Scientist: The target is a co-chaperone DjlA N-terminal domain-containing protein from Marispirochaeta.

Target sequence: MRISQLDWEAKMFLAGCIKSAIMADGRFGDDELAELEELESDLPFRDFPAALEEFEAVVKDSESFWEMAEEIQKKDIQELILSILREISLREGFPDEHELELISDLERVWNFQ

Starting minibinder: SEVLEKIAEIARKILEEIDSNSSPTDRHLFLSFISNEIENLKKEIEFFSEEEKEFFSELMSEFSELVSNVAKSAGEGFPEEDKRKFEEFLKKVQ

A model of the two together, with the target as the first chain:
């Protein structure tokens, strides 16, 4: 399964997860935007800016984030999202505790264990 | 002003999160949402007069640095020093 095959809600959620993972390094502003642009060029996620914008308009707190995660019920979609987040967490020189914890919490919510 | 009230509201949200028992994941998600609120506030300031932009430029720079420091420590817990700095900042904008 590929990112281009995701429905819009799944693209929105994936975009939100990607931003959250990048922002977890504690750097804000232009440095974080540059890192986000680099990941966009490496991922086949052409509509990432639009998906992220809609995610941010709808999801404003942790409760809403986890509610949206629970609405993603298809196993192949859940597996794709997890695989992309694992790929990001394995990037050389950028290990991130938040990315690992986010992956673990999503696996728990989606019953991947 | 309305922008000062929004800055104070964001600072209070951060202070509440510092005192909370949130999981590390929920702390990082919270900071991601705070980052979005700060960016939206910066966009609002862009429509201000040059005098107002100058006033808010210094304030937003200080605020962004405080938030960045909290974000760097969120996975390990929030240092008491960061809490004190936010309390001091909040008094300044109120």
């Amino acid at each position: 399964m590929r990112i281009s095959q995701l429905d819009w809600e799944a693209k929105m959620f994936l975009a939100g997860c990607i931003k959250s993972a990048i922002m977890a390094d504690g750097r804000f502003g232009d440095d974080e935007l540059a890192e986000l642009e680099e990941l966009e060029s490496d991922l086949p996620f052409r509509d990432f800016p639009a998906a992220l914008e809609e995610f941010e308009a709808v999801v404003k707190d942790s409760e809403s984030f986890w509610e949206m995660a629970e609405e993603i019920q298809k196993k192949d979609i859940q597996e794709l999202i997890l695989s992309i987040l694992r790929e990001i967490s394995l990037r050389e020189g950028f290990p991130d505790e938040h990315e690992l914890e986010l992956i673990s919490d999503l696996e728990r919510v989606w019953n991947f264990q | 002003s309305e922008v000062l009230e929004k800055i104070a509201e964001i600072a209070r949200k951060i202070l509440e999160e510092i005192d909370s028992n949130s999981s590390p994941t929920d702390r990082h998600l919270f900071l991601s949402f705070i980052s979005n609120e700060i960016e939206n506030l910066k966009k609002e300031i862009e429509f201000f007069s040059e005098e107002e932009k100058e006033f808010f430029s210094e304030l937003m720079s200080e605020f962004s640095e405080l938030v960045s420091n909290v974000a760097k420590s969120a996975g390990e817990g929030f240092p008491e020093e960061d809490k004190r700095k936010f309390e001091e900042f909040l008094k300044k904008v109120q």

All structures and outcomes here are computed, with each effect derived by comparing predicted interfaces rather than by measurement.

Do F to W at position 33 and V to F at position 67 give the binder stronger predicted binding?

Colleague: No, predicted binding weakens. Originally, binder F33 lies against target V59, K60 and D61, and binder V67 against target F28. The variant has no reliable pose, so its contacts can't explain the loss. Both side chains grow, making crowding a possibility.

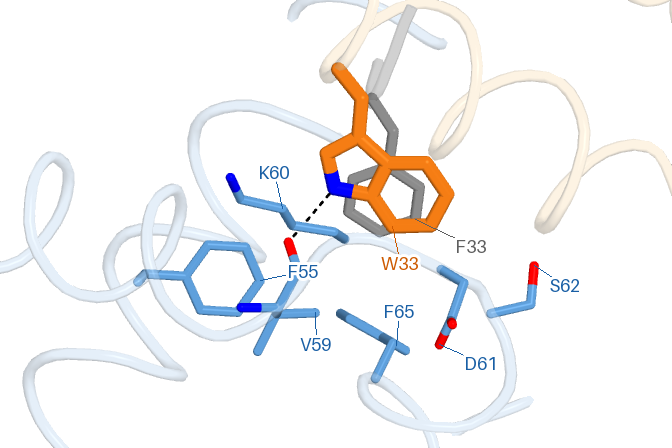
F to W at binder position 33 near target V59, K60 and D61, with old side chains gray, new ones orange and target residues blue. These views use one predicted model apiece and draw its polar contacts as dashes; the text follows the consensus of the predictions, so the two can differ.

Scientist: With N to T at position 36 and V to M at position 67, would the modelled complex be more or less stable?

Colleague: More stable, so this becomes the incumbent. On the binder's second helix, N36 only rests against target E56, whereas T36 also hydrogen-bonds to it and to target K19. The backbone of binder S32 gains a hydrogen bond to K19 too. On the third helix, M67 keeps the contact with target F28. The added polar bonds plausibly help, though the swaps share the credit.

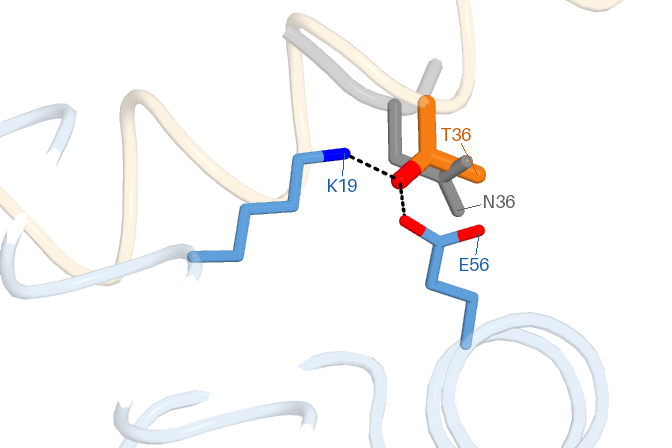
N to T at binder position 36, with target K19 and E56.

Scientist: How do L to I at position 31 and F to Y at position 33 stack up against the incumbent?

Colleague: Behind it on predicted binding. Binder I31 packs against target M23 and F28, which leucine only grazes. Y33 keeps phenylalanine's contacts and adds a hydrogen bond to the backbone of target D61. These apparent gains leave the decline unexplained.

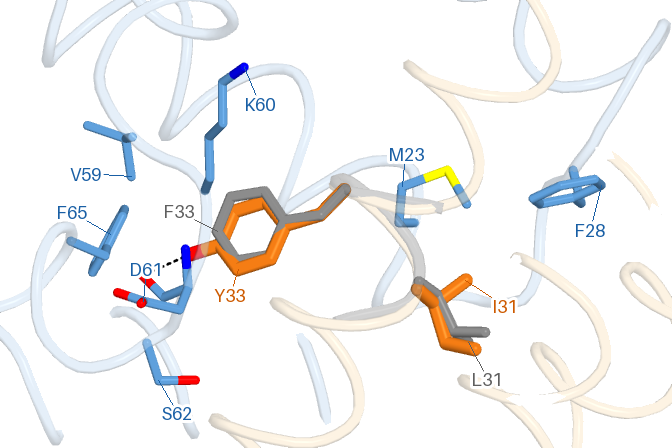
Binder swaps L to I at position 31 and F to Y at position 33, with target M23, F28 and V59 to S62.

Scientist: Do F to W at position 33 and A to K at position 71 strengthen binding?

Colleague: No, predicted binding weakens sharply. Binder W33 extends its reach to target S62 and F65. Where binder A71 touches target G26, K71 also meets M23 and F28 and hydrogen-bonds to the M23 and R27 backbone. But binder P24, H28 and L29 lose contact with target E101, A24 and S62, respectively. The larger residues may lever that end of the helix away.

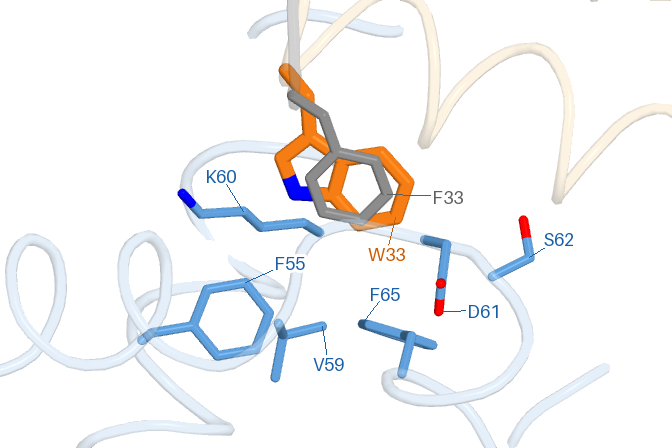
F to W at binder position 33, with target F55, V59 to S62 and F65.

Scientist: Suppose the binder takes H to F at position 28, L to I at position 29 and S to T at position 73. Is the complex more or less stable?

Colleague: More stable in the prediction, and all three carry forward. Binder F28 keeps histidine's contacts with target A24 and H98 and adds M23, a nonpolar neighbour that should suit the greasier ring. Binder I29 touches target S62, F65 and W66, as leucine does, and position 73 makes no lasting contact either way. Binder L31 also settles against target M23, and binder E76 hydrogen-bonds to target H98. No swap is isolated.

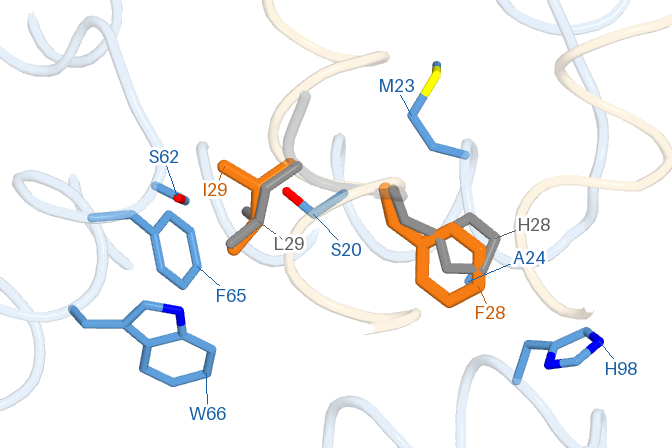
Binder swaps H to F at position 28 and L to I at position 29, with target M23, A24, H98, S62, F65 and W66.

Scientist: How does a variant with F to L at position 33 and A to V at position 71 compare?

Colleague: It is predicted to be ahead, and becomes the incumbent. Binder L33 keeps target K60 and D61 but gives up F55, E56 and V59. Binder V71 covers target M23, G26 and F28, where the incumbent's alanine reaches only F28. Valine may fill a small nonpolar gap without lysine's length or charge. Given the W and Y results, position 33 may also prefer less bulk.

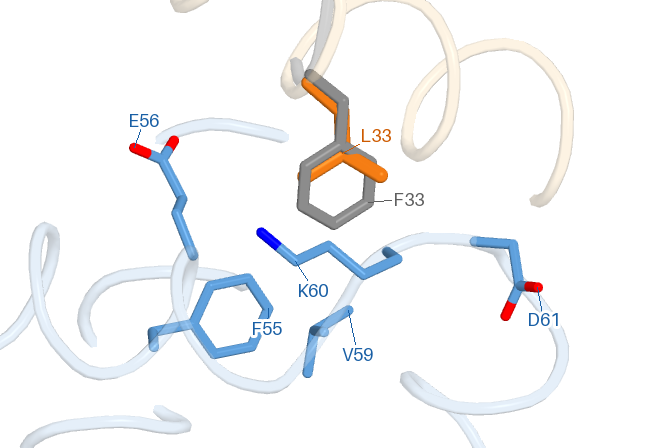
F to L at binder position 33, with target F55, E56 and V59 to D61.

Scientist: Do S to E at position 64 and S to K at position 68 bring stronger binding?

Colleague: No, predicted binding roughly matches the incumbent's, so neither is kept. Both binder serines merely brush target F28. E64 now packs against it, while K68 remains marginal. Charged side chains probably offer little to the edge of that nonpolar patch.

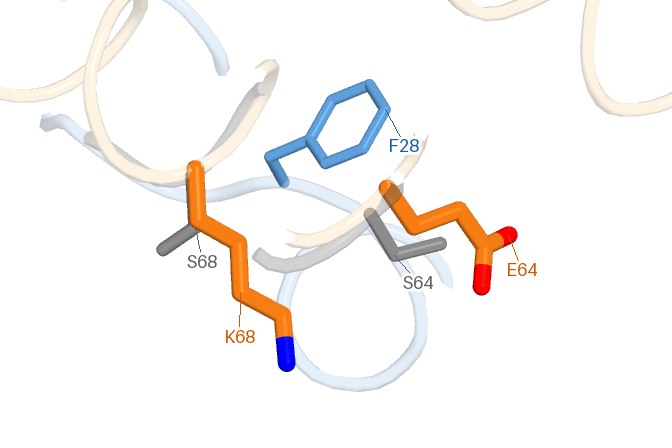
Binder swaps S to E at position 64 and S to K at position 68, with target F28.

Scientist: Would S to V at position 35 and I to W at position 38 make the complex more or less stable?

Colleague: Much less stable, by prediction. Both binder positions still touch target F28, but valine lacks the hydroxyl with which S35 hydrogen-bonds to target E32. Binder S32 also loses its backbone bond to target K19. Binder E39 gains a salt bridge to K19, yet approaches the like-charged target E32. Lost hydrogen bonds and tryptophan's bulk could both contribute.

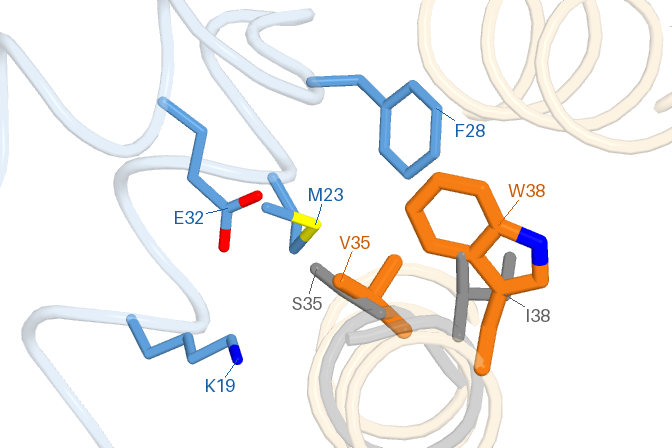
Binder swaps S to V at position 35 and I to W at position 38, with target K19, M23, F28 and E32.

Scientist: Where do I to L at position 29 and S to L at position 32 leave predicted binding?

Colleague: Far behind the incumbent. There, binder I29 sits against target S62, F65 and W66, and binder S32 against target K19. The variant can't be placed with confidence. Earlier designs accommodate L29, so I suspect position 32 lacks room for leucine.

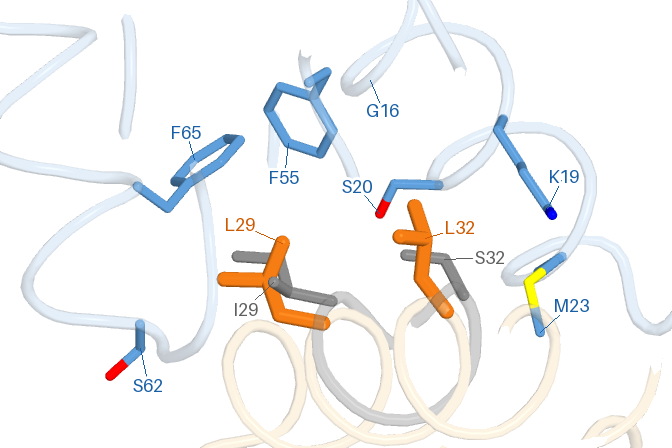
Binder swaps I to L at position 29 and S to L at position 32, with target K19, S20, M23, S62 and F65.

Scientist: Does binding strengthen with I to M at position 18, L to I at position 66 and S to K at position 68?

Colleague: No, it is predicted to weaken greatly. Binder positions 18 and 66 have no consistent target contact before or after, and position 68 loses its faint touch on target F28. Yet binder F28 loses target M23, binder M67 loses target F28, and the backbone bond to target K19 disappears. K68 appeared earlier without evident harm, so the other swaps may disturb how the binder's helices pack together.

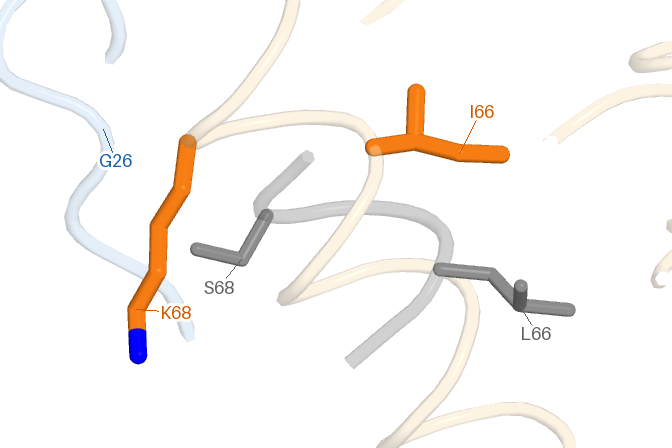
Binder swaps L to I at position 66 and S to K at position 68 near target G26, with the old binder overlaid on the new pose.

Scientist: With F to Q at position 28, I to L at position 38 and G to Y at position 75, is the complex more or less stable?

Colleague: Far less stable as modelled. Binder Q28 keeps target A24 but loses M23 and H98. L38 still meets target F28, and Y75 packs against target E101, whereas glycine just skims H98. The hydrogen bonds from binder S32 and S35 to target K19 and E32 also vanish. Polar glutamine probably replaces the ring poorly, though the other swaps may matter.

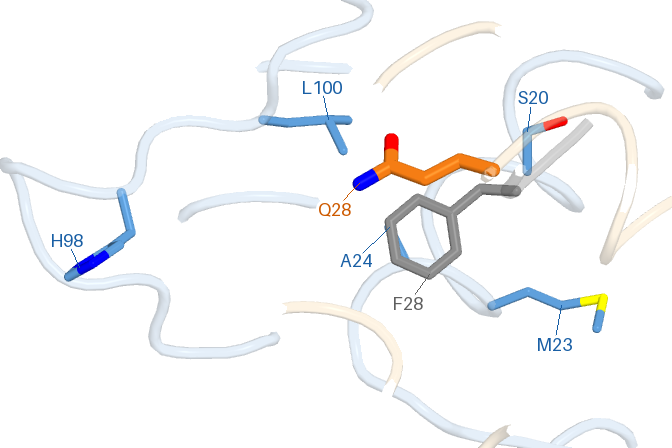
F to Q at binder position 28, with target S20, M23, A24 and H98.

Scientist: How do F to R at position 28 and I to V at position 29 fare against the incumbent?

Colleague: Far behind on predicted binding. Binder R28 touches target S20, A24 and H98 and hydrogen-bonds to the H98 backbone, but loses M23. The shorter V29 keeps target F65 while losing S62 and W66. The new hydrogen bond seemingly can't repay the lost packing.

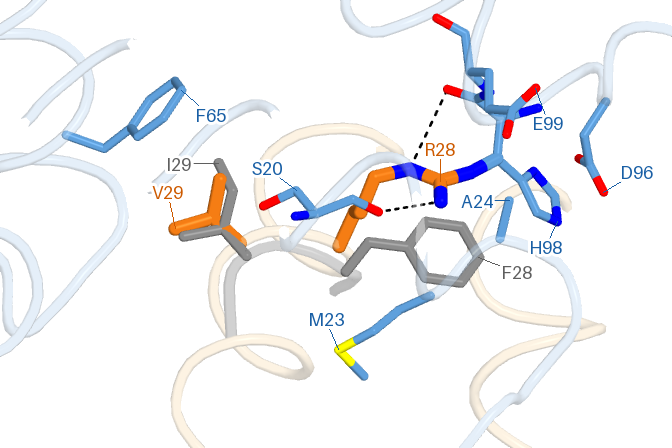
Binder swaps F to R at position 28 and I to V at position 29, with target S20, M23, A24, F65 and H98.

Scientist: Do F to V at position 28 and I to F at position 38 tighten binding?

Colleague: No, expected binding weakens. Binder V28 holds target M23 and A24 and adds S20, but no longer reaches H98. Binder F38 touches target F28, as isoleucine does. Being nonpolar may be insufficient at position 28, where phenylalanine spans from M23 to H98, though F38 could share the blame.

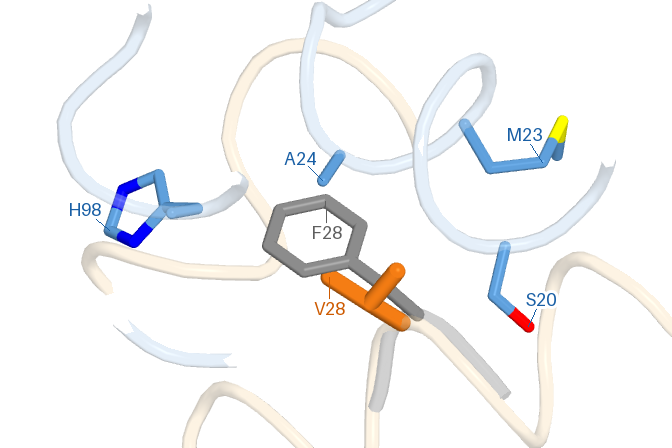
F to V at binder position 28, with target S20, M23, A24 and H98.

Scientist: Would D to E at position 26 and S to D at position 35 raise or lower the complex's stability?

Colleague: Lower it, in the prediction. Binder E26 preserves aspartate's hydrogen bond to target W66. D35 forms a salt bridge with target K19, but puts a negative charge beside target E32, serine's former hydrogen-bond partner. Binder I29 also loses target S62 and W66. Repulsion and looser packing may outweigh the salt bridge.

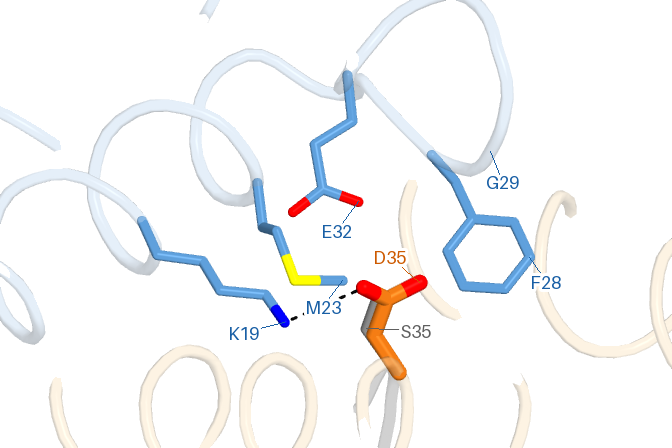
S to D at binder position 35, with target K19, M23, F28 and E32.

Scientist: How do S to Q at position 32 and K to H at position 72 measure up?

Colleague: Far behind in predicted binding. Binder Q32 reaches target S20 and M23 and hydrogen-bonds to S20, but loses serine's backbone bond to K19. H72 gives up lysine's slight contact with target G26. As with leucine, a larger residue at position 32 may stop the helix from seating closely.

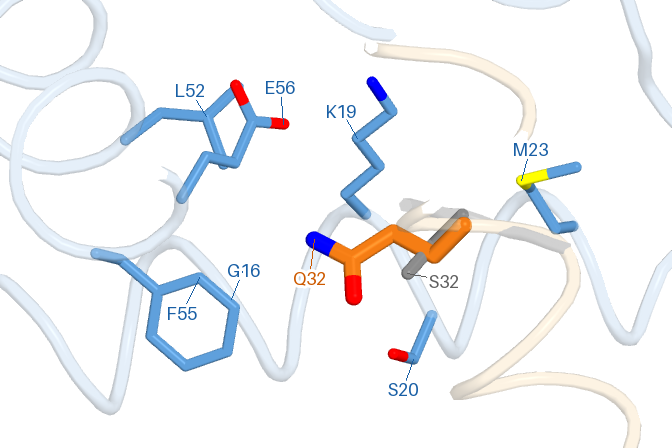
S to Q at binder position 32, with target K19, S20 and M23.

Scientist: Do D to T at position 26, I to E at position 29 and S to N at position 32 give stronger binding?

Colleague: No, predicted binding is far weaker, and no dependable pose emerges. I can only infer from the incumbent's contacts: the swaps replace the aspartate bonded to target W66, put a charge beside target F65 and W66, and enlarge the residue facing target K19.

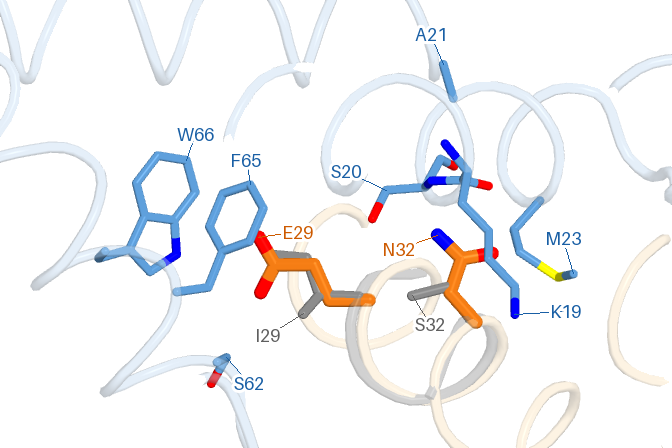
Binder swaps I to E at position 29 and S to N at position 32 near target K19, F65 and W66, with the variant overlaid on the incumbent's pose.

Scientist: Which design comes out best, and what does this target want?

Colleague: The incumbent from round six, which has a confidently modelled interface and far better predicted binding than the start. It carries binder F28, I29, L33, T36, M67, V71 and T73.

Final sequence: SEVLEKIAEIARKILEEIDSNSSPTDRFIFLSLISTEIENLKKEIEFFSEEEKEFFSELMSEFSELMSNVVKTAGEGFPEEDKRKFEEFLKKVQ

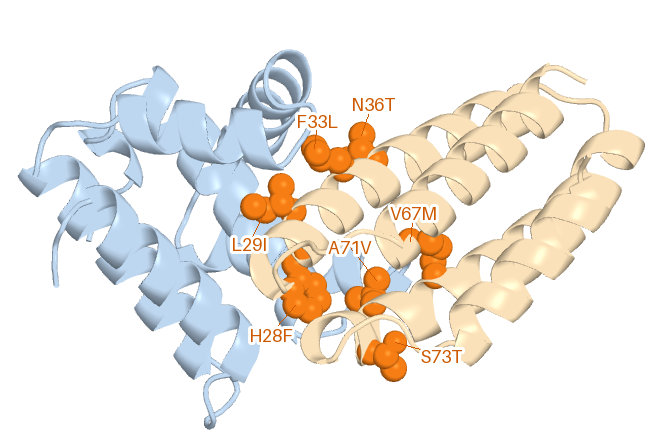
The final complex, with the target pale blue, the binder pale orange and side chains that differ from the start as orange spheres.

The predictions favor a closely seated second helix, although the grouped swaps leave individual preferences tentative. Its nonpolar contacts come from an aromatic ring at binder position 28, against target M23, A24 and H98, isoleucine at 29, against target F65 and W66, and leucine at 33, beside target K60 and D61. Aliphatic binder residues I38, M67 and V71 surround target F28.

They also favor compact polar residues on the binder: T25 bonding to target D105, D26 to W66, S32 through its backbone to K19, S35 to E32, and T36 to K19 and E56.

They disfavor enlarging binder position 32, large aromatics at 33 or 38, charge at 28 or 29, and an acid near target E32. Even swaps away from the interface may be costly, and extra contacts seldom appear to pay when established ones are lost.